Q: The target is the probable transcription termination protein NusA from Halococcus morrhuae.

Target sequence: MRVTLSDTALRHIALFEDVTGASAVDCLVDDDRVCFLVATGEMSDAIGPDGTTVEQVEERLDKRVSLVENADTAELFVANALAPAVVHNVTISENASTVAYAEVDRADTGVAIGRDGETIETARRLAERQFDIDDIELA

Starting antibody Fv, numbered sequentially along each chain: VH: EVQLVQSGAEVKKPGSSVKVSCKASGYTFSRYNIGWVRQAPGQGLEWMGYIIPSLGKTRYAQKFQGRVTITADESTTTAYMELSGLTSDDTAVYYCAREYYGSGFDYWGQGTTVTVSS VL: EIVLTQSPDFQSVTPKEKVTITCRASQRIASFLHWYQQKPDQPPKLLIKYADQSISGVPSRFSGSGSGTDFTLTINGLEAEDAGTYYCQQQYETPNTFGPGTKVDIK

A model of the two together, with the target as the first chain:
Amino acid sequence: MRVTLSDTALRHIALFEDVTGASAVDCLVDDDRVCFLVATGEMSDAIGPDGTTVEQVEERLDKRVSLVENADTAELFVANALAPAVVHNVTISENASTVAYAEVDRADTGVAIGRDGETIETARRLAERQFDIDDIELA
Amino acid sequence: EVQLVQSGAEVKKPGSSVKVSCKASGYTFSRYNIGWVRQAPGQGLEWMGYIIPSLGKTRYAQKFQGRVTITADESTTTAYMELSGLTSDDTAVYYCAREYYGSGFDYWGQGTTVTVSS
Amino acid sequence: EIVLTQSPDFQSVTPKEKVTITCRASQRIASFLHWYQQKPDQPPKLLIKYADQSISGVPSRFSGSGSGTDFTLTINGLEAEDAGTYYCQQQYETPNTFGPGTKVDIK
Repeated sequence: MRVTLSDTALRHIALFEDVTGASAVDCLVDDDRVCFLVATGEMSDAIGPDGTTVEQVEERLDKRVSLVENADTAELFVANALAPAVVHNVTISENASTVAYAEVDRADTGVAIGRDGETIETARRLAERQFDIDDIELA
Repeated sequence: EVQLVQSGAEVKKPGSSVKVSCKASGYTFSRYNIGWVRQAPGQGLEWMGYIIPSLGKTRYAQKFQGRVTITADESTTTAYMELSGLTSDDTAVYYCAREYYGSGFDYWGQGTTVTVSS
Repeated sequence: EIVLTQSPDFQSVTPKEKVTITCRASQRIASFLHWYQQKPDQPPKLLIKYADQSISGVPSRFSGSGSGTDFTLTINGLEAEDAGTYYCQQQYETPNTFGPGTKVDIK
């Protein structure tokens, strides 16, 4: 399904692409942070040597930046959105609502949730936008 | 080569409207926004608004809200700015300019002088 | 809406000397600040985008710096053809306001 990008998102994407040379297909802009959905295969360009390229993006936007690699399937997408947590499997249930159940390595549950829940919240927002997934549950 | 070519100078009476055209060439029209900026004699640059041609989405400065209409025709690669209810304060040179989502106006039209005389 | 101020309003400068122009924003605009040069009877010309990024075809004597609220355009070694008016512009949010301009003359 097509994703609608706001003026703010488009401006952040344009700056991101100018700095990194990588493409972003979506962008979540908050007051103090921004998440870019990076085109498949372009994460290394976005991050740069030792993270220096993404650090430049952070400096120019005056916001914390997180990156998620895009994927063609809902299962791989959810796994990518929870990176660097190790995800063993993702199952999509389509009953009254669409829920992704992500089987995360026990050692990585905290990583998948992220500080103040930021990782899981970001993953949920992207999954809803890109795949109409209503929720992500860690199993 | 990227070019933005504007329509010719106009002399208007107070209370009338003006419509300025901006013909773009040398690039994929739908990939860039078109902004409109004016400059009264001896004054600075004043941003009026812009259009995202592929979406038909517009934003206007509050000062011009209700009086300005910006449109674009992809088939002719032409943007238009219409300003109604003209007064002598609207006497200015009107420019169209291209931008890629907040990256600055990298190409400008030659300007269209609009004179409003009572 | 975001107000930009520029300083100075006017400079008369000897050729080959350094010109410094400042732009201040009424709120933080990150790096969404651009600089333009306008010569009499001509449209503006983009010199610097995103505070400090060079534009192809613009002489290297033009540079920009700053982020947040305080920005600077520097002309390092002014030439006669650089006479004109310099404007900053923010594109952090609409309306994408311009600064009032700084006029630079050659002594």

A: Every structure and every statement about binding here comes from a prediction of the interface, not from a measurement.

Q: How does the first candidate, heavy-chain Tyr101Thr/light-chain Tyr50Thr, compare with the start?

A: Predicted affinity decreases sharply. In the starting design, heavy-chain Tyr101 in CDR-H3 rests against target Leu10. Light-chain Tyr50 in CDR-L2 lies against target Leu15 and Asp18, and its backbone hydrogen-bonds to target Arg60. Threonine is probably too short to cover these helical surfaces, but the candidate has no reliable pose, and neither substitution can be blamed alone.

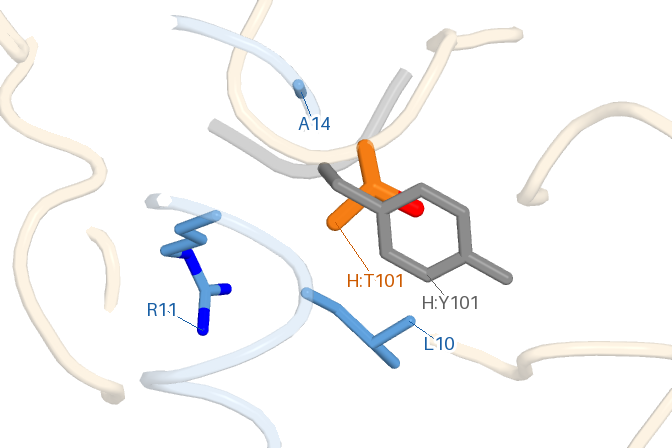
Heavy-chain Tyr101Thr, with the old side chain in gray, the new one in orange, and target Leu10, Arg11 and Ala14 in blue. Dashes in these pictures mark polar contacts in a single prediction; the text goes by what most predictions agree on, which may be fewer bonds.

Q: What about heavy-chain Tyr101Thr/light-chain Ser31Arg?

A: Computed binding goes far down, so the start remains the best design so far. Light-chain Ser31 in CDR-L1 sits against target Arg60, with hydrogen bonding that links their backbones. An arginine there might crowd and repel that residue, while the heavy chain gives up its ring beside target Leu10. The new pose is too uncertain to confirm either idea.

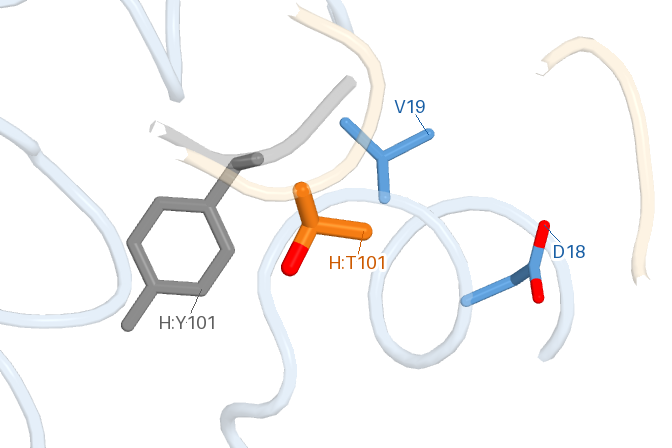
Heavy-chain Tyr101Thr with target Asp18 and Val19, the old binder laid onto the new pose.

Q: What does light-chain Ala30Gly do?

A: Predicted affinity increases, making this the best design so far. The alanine in CDR-L1 touches target Leu61, whereas glycine only grazes target Arg60 and Asp62. Light-chain Gln53 also stops leaning on target Arg60. These contacts do not explain the gain, though glycine's backbone freedom may let the loop settle more comfortably.

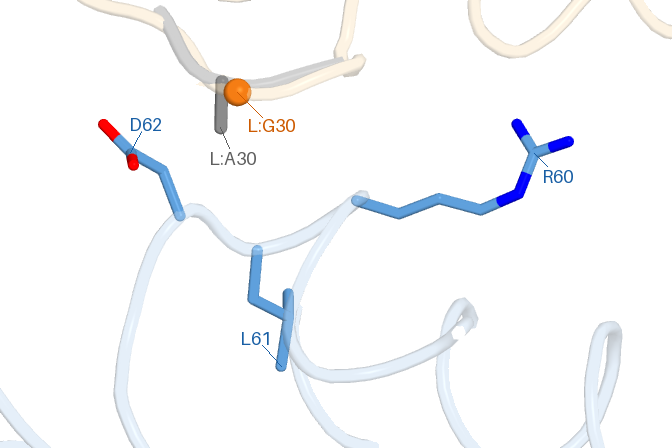
Light-chain Ala30Gly with target Arg60, Leu61 and Asp62.

Q: With that glycine carried forward, how does light-chain Phe32His fare?

A: Computed binding is about unchanged, and the substitution is not kept. Phenylalanine in CDR-L1 nestles among target Arg11, Leu15 and Leu61. With histidine, the antibody takes a different pose and this residue meets target Ser6, so the tie says little about how histidine suits the original site.

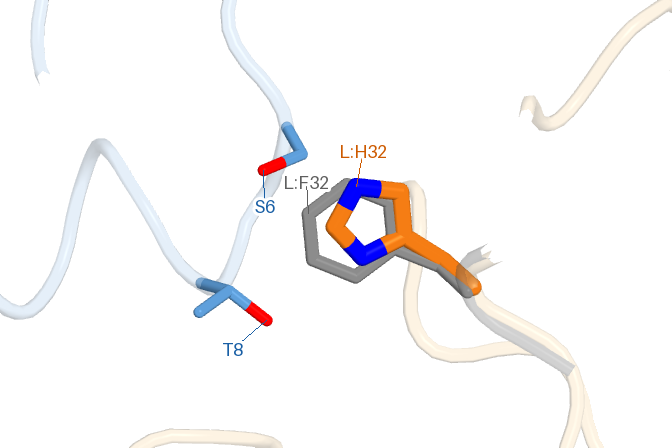
Light-chain Phe32His with target Ser6 and Thr8, the old binder laid onto the new pose.

Q: And heavy-chain Tyr101Leu?

A: There is a large decrease in predicted affinity, and tyrosine stays. Leucine still reaches target Leu10 and also touches Arg11, but heavy-chain Lys57 and Arg59 lose their salt bridges to target Asp7, and heavy-chain Tyr100 leaves target Ala14. New contacts from light-chain Arg28 to target Asp31, Asp32 and Asp62 do not compensate. The tyrosine may help position the surrounding heavy-chain loops, something hydrophobicity alone seems unable to do.

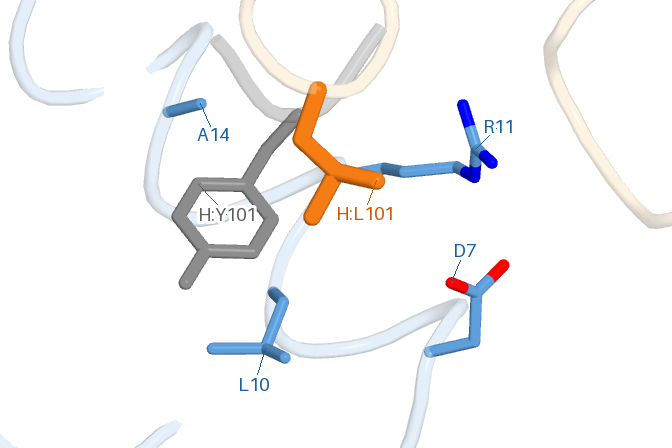
Heavy-chain Tyr101Leu with target Asp7, Leu10, Arg11 and Ala14.

Q: What happens with light-chain Phe32Tyr?

A: Computed binding goes up, and the substitution joins light-chain Gly30 in the best design so far. The ring keeps its contacts with target Arg11, Leu15 and Leu61. It now also touches target His12, with hydrogen bonds to that side chain and to the backbone of Arg11 and His12. The likely advantage is that the added hydroxyl finds polar partners without sacrificing the ring's hydrophobic fit.

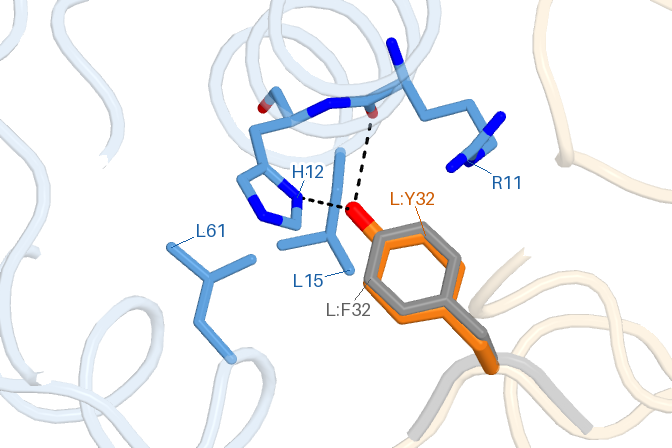
Light-chain Phe32Tyr with target Arg11, His12, Leu15 and Leu61.

Q: How does heavy-chain Lys57His compare with that design?

A: Predicted affinity holds roughly level, so lysine stays. At this CDR-H2 position, a salt bridge to target Asp7 becomes a hydrogen bond. Heavy-chain Ile52 gains close contact with that aspartate as heavy-chain Arg59 loses some, and light-chain Tyr32 loses its bond to the backbone of target His12. The gains and losses appear to balance.

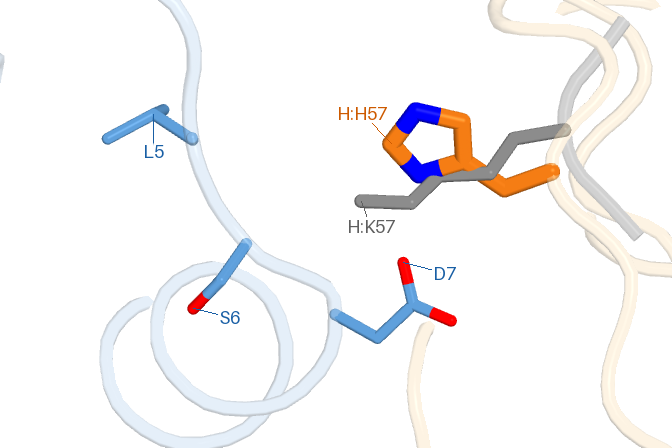
Heavy-chain Lys57His with target Leu5, Ser6 and Asp7.

Q: What does heavy-chain Tyr101Leu do now that light-chain Gly30 and Tyr32 are present?

A: Computed binding goes down steeply, and the candidate is set aside. The tyrosine ring against target Leu10 is gone, and this time no dependable pose emerges. The light-chain changes apparently cannot make up for its loss.

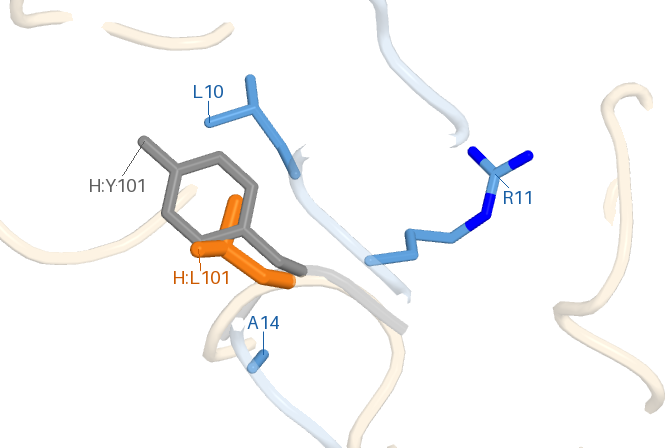
Heavy-chain Tyr101Leu with target Leu10, Arg11 and Ala14.

Q: What comes of heavy-chain Ile52Tyr/light-chain Tyr32Asn?

A: Predicted affinity decreases greatly, and neither substitution is kept. Heavy-chain Ile52 in CDR-H2 only brushes target Asp7 and Leu10, while light-chain Tyr32 is closely engaged with target Arg11, His12, Leu15 and Leu61. Asparagine probably cannot fill the ring's place, and the added tyrosine could be too bulky. The candidate cannot be placed with confidence, and the two effects cannot be separated.

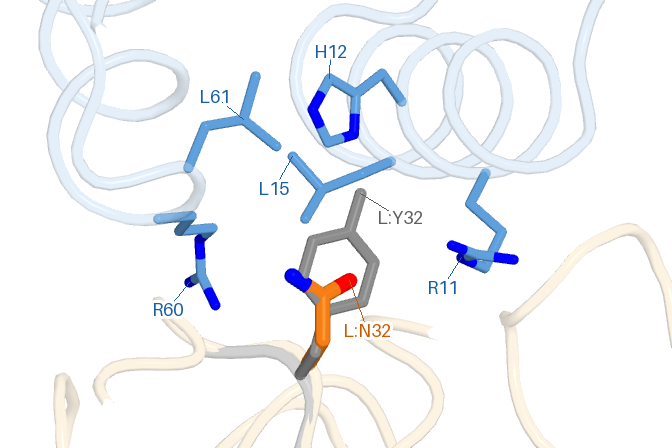
Light-chain Tyr32Asn with target Arg11, His12, Leu15, Arg60 and Leu61.

Q: And heavy-chain Lys57Arg/light-chain Asn96Tyr?

A: This pair increases predicted affinity, and both enter the best design so far. Arginine keeps the salt bridge to target Asp7 and adds a hydrogen bond to the backbone of target Leu5. In CDR-L3, light-chain Asn96 has no consistent target contact, whereas tyrosine lies against target Arg11 and hydrogen-bonds to it. Heavy-chain Tyr101 now touches that arginine too. Longer reach may help at both positions, but this candidate alone cannot divide the credit.

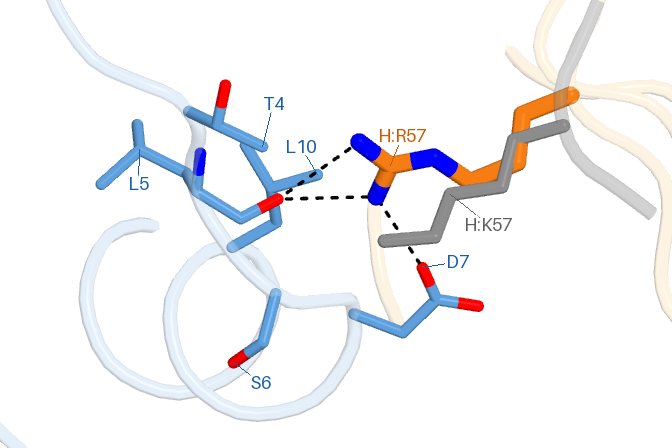
Heavy-chain Lys57Arg with target Thr4, Leu5, Ser6, Asp7 and Leu10.

Q: What is the effect of light-chain Arg28His?

A: Computed binding goes down, so arginine is retained. Both side chains reach from CDR-L1 to Asp62, in a target loop, but histidine offers a hydrogen bond in place of a salt bridge. Since histidine is mostly neutral, the loss suggests that positive charge matters here.

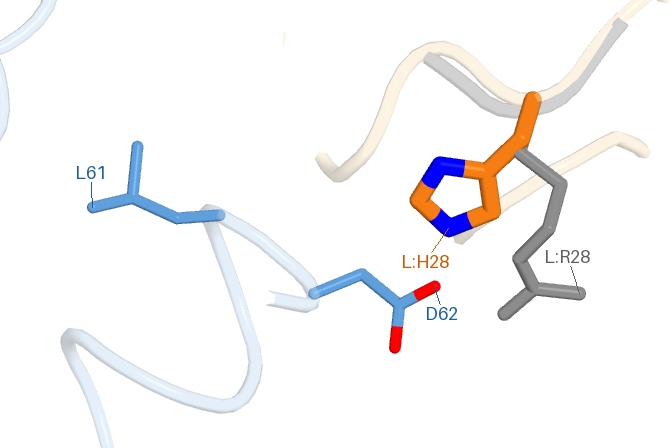
Light-chain Arg28His with target Leu61 and Asp62.

Q: How about light-chain Tyr32Ser?

A: Predicted affinity decreases by a wide margin, and tyrosine stays. Serine has a hydroxyl, but presumably cannot carry it to target Arg11 and His12, and it has no ring to cover target Leu15 and Leu61. This reading rests on the old contacts, because the new pose is unreliable.

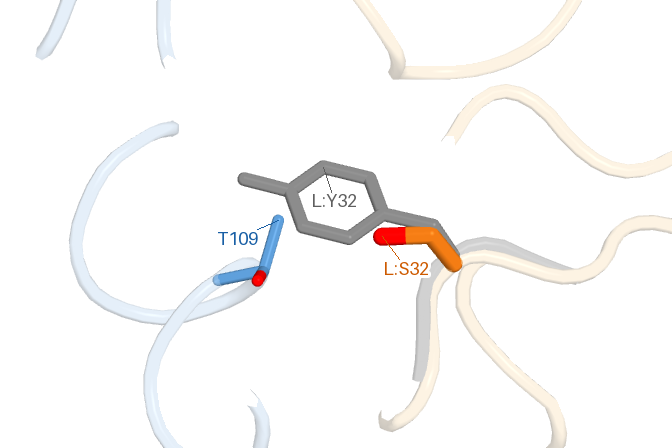
Light-chain Tyr32Ser with target Thr109, the old binder laid onto the new pose.

Q: What does heavy-chain Leu55Phe do?

A: Computed binding hardly moves, and leucine remains. Either side chain at this CDR-H2 position only skims target Leu10, so the larger ring seems to find nothing more to hold.

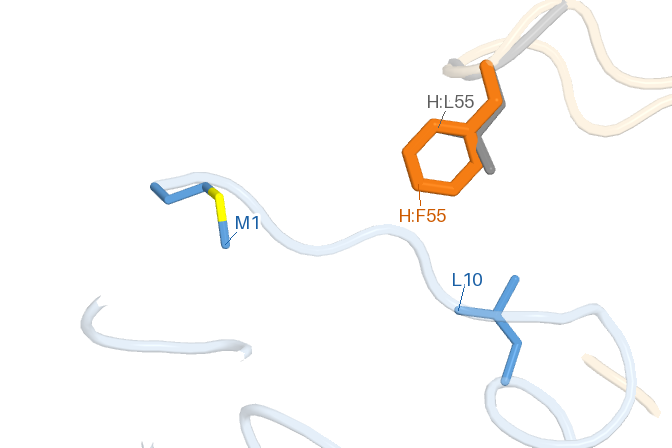
Heavy-chain Leu55Phe with target Met1 and Leu10.

Q: And heavy-chain Arg57Lys, leaving light-chain Tyr96 in place?

A: Predicted affinity decreases, which indicates that arginine contributes in its own right in this background. Lysine makes the same kinds of bond here, to target Asp7 and the backbone of target Leu5, so its direct contacts do not explain the difference. Heavy-chain Tyr101 does lose touch with target Arg11, hinting at an indirect effect on how the heavy chain sits.

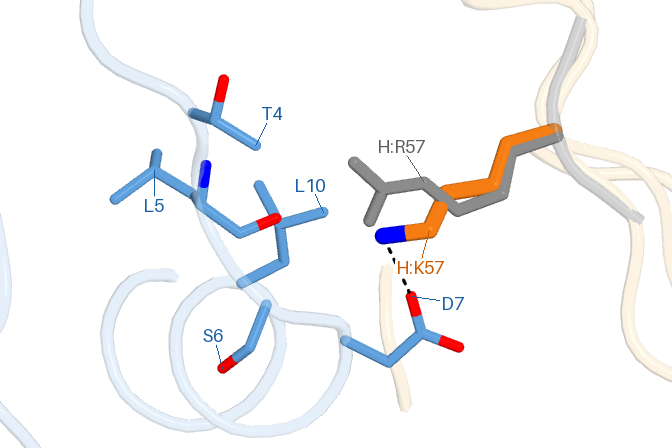
Heavy-chain Arg57Lys with target Thr4, Leu5, Ser6, Asp7 and Leu10.

Q: Which design ranks highest overall?

A: It is the one with heavy-chain Lys57Arg and light-chain Ala30Gly/Phe32Tyr/Asn96Tyr. Its computed binding is far above that of the start, and its interface is predicted with confidence.

Its sequence: VH: EVQLVQSGAEVKKPGSSVKVSCKASGYTFSRYNIGWVRQAPGQGLEWMGYIIPSLGRTRYAQKFQGRVTITADESTTTAYMELSGLTSDDTAVYYCAREYYGSGFDYWGQGTTVTVSS VL: EIVLTQSPDFQSVTPKEKVTITCRASQRIGSYLHWYQQKPDQPPKLLIKYADQSISGVPSRFSGSGSGTDFTLTINGLEAEDAGTYYCQQQYETPYTFGPGTKVDIK

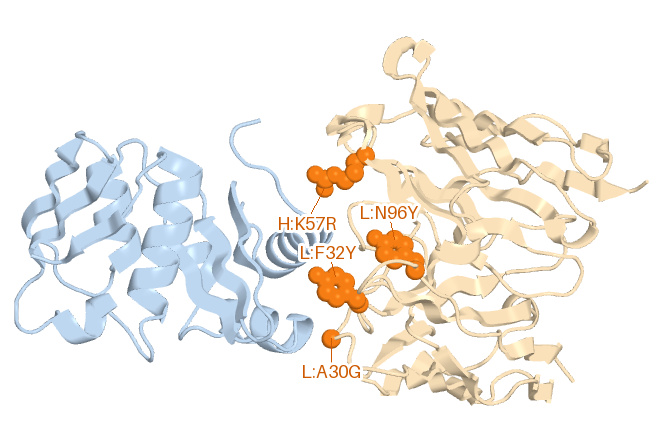
The whole final complex, with the target in pale blue, the binder in pale orange and the side chains that differ from the start as orange spheres.

Q: What does this target want from a binder?

A: The predictions favor tyrosines against the target helix carrying Leu10, Arg11, His12 and Leu15. Heavy-chain Tyr101 and light-chain Tyr32 have the clearest support, the latter combining a ring's surface with a well-placed hydroxyl. Light-chain Tyr50 and Tyr96 also meet this helix, though each is changed only alongside another substitution.

Around these rings, the predictions favor complementary charges: arginine at heavy-chain position 57 for target Asp7, and at light-chain position 28 for target Asp62. The modelled interface also pairs heavy-chain Arg59 with target Asp7, light-chain Lys49 with target Asp18, and light-chain Asp52 with target Arg60, although no candidate varies them. Near target Arg60, glycine is preferred to alanine at light-chain position 30, next to the backbone hydrogen bond from light-chain Ser31.

The predictions argue against trading heavy-chain Tyr101 for leucine, shrinking light-chain Tyr32 to a small polar residue without a ring, or giving up the charge of light-chain Arg28. Extra bulk at heavy-chain position 55, on the edge of the interface, brings no predicted benefit.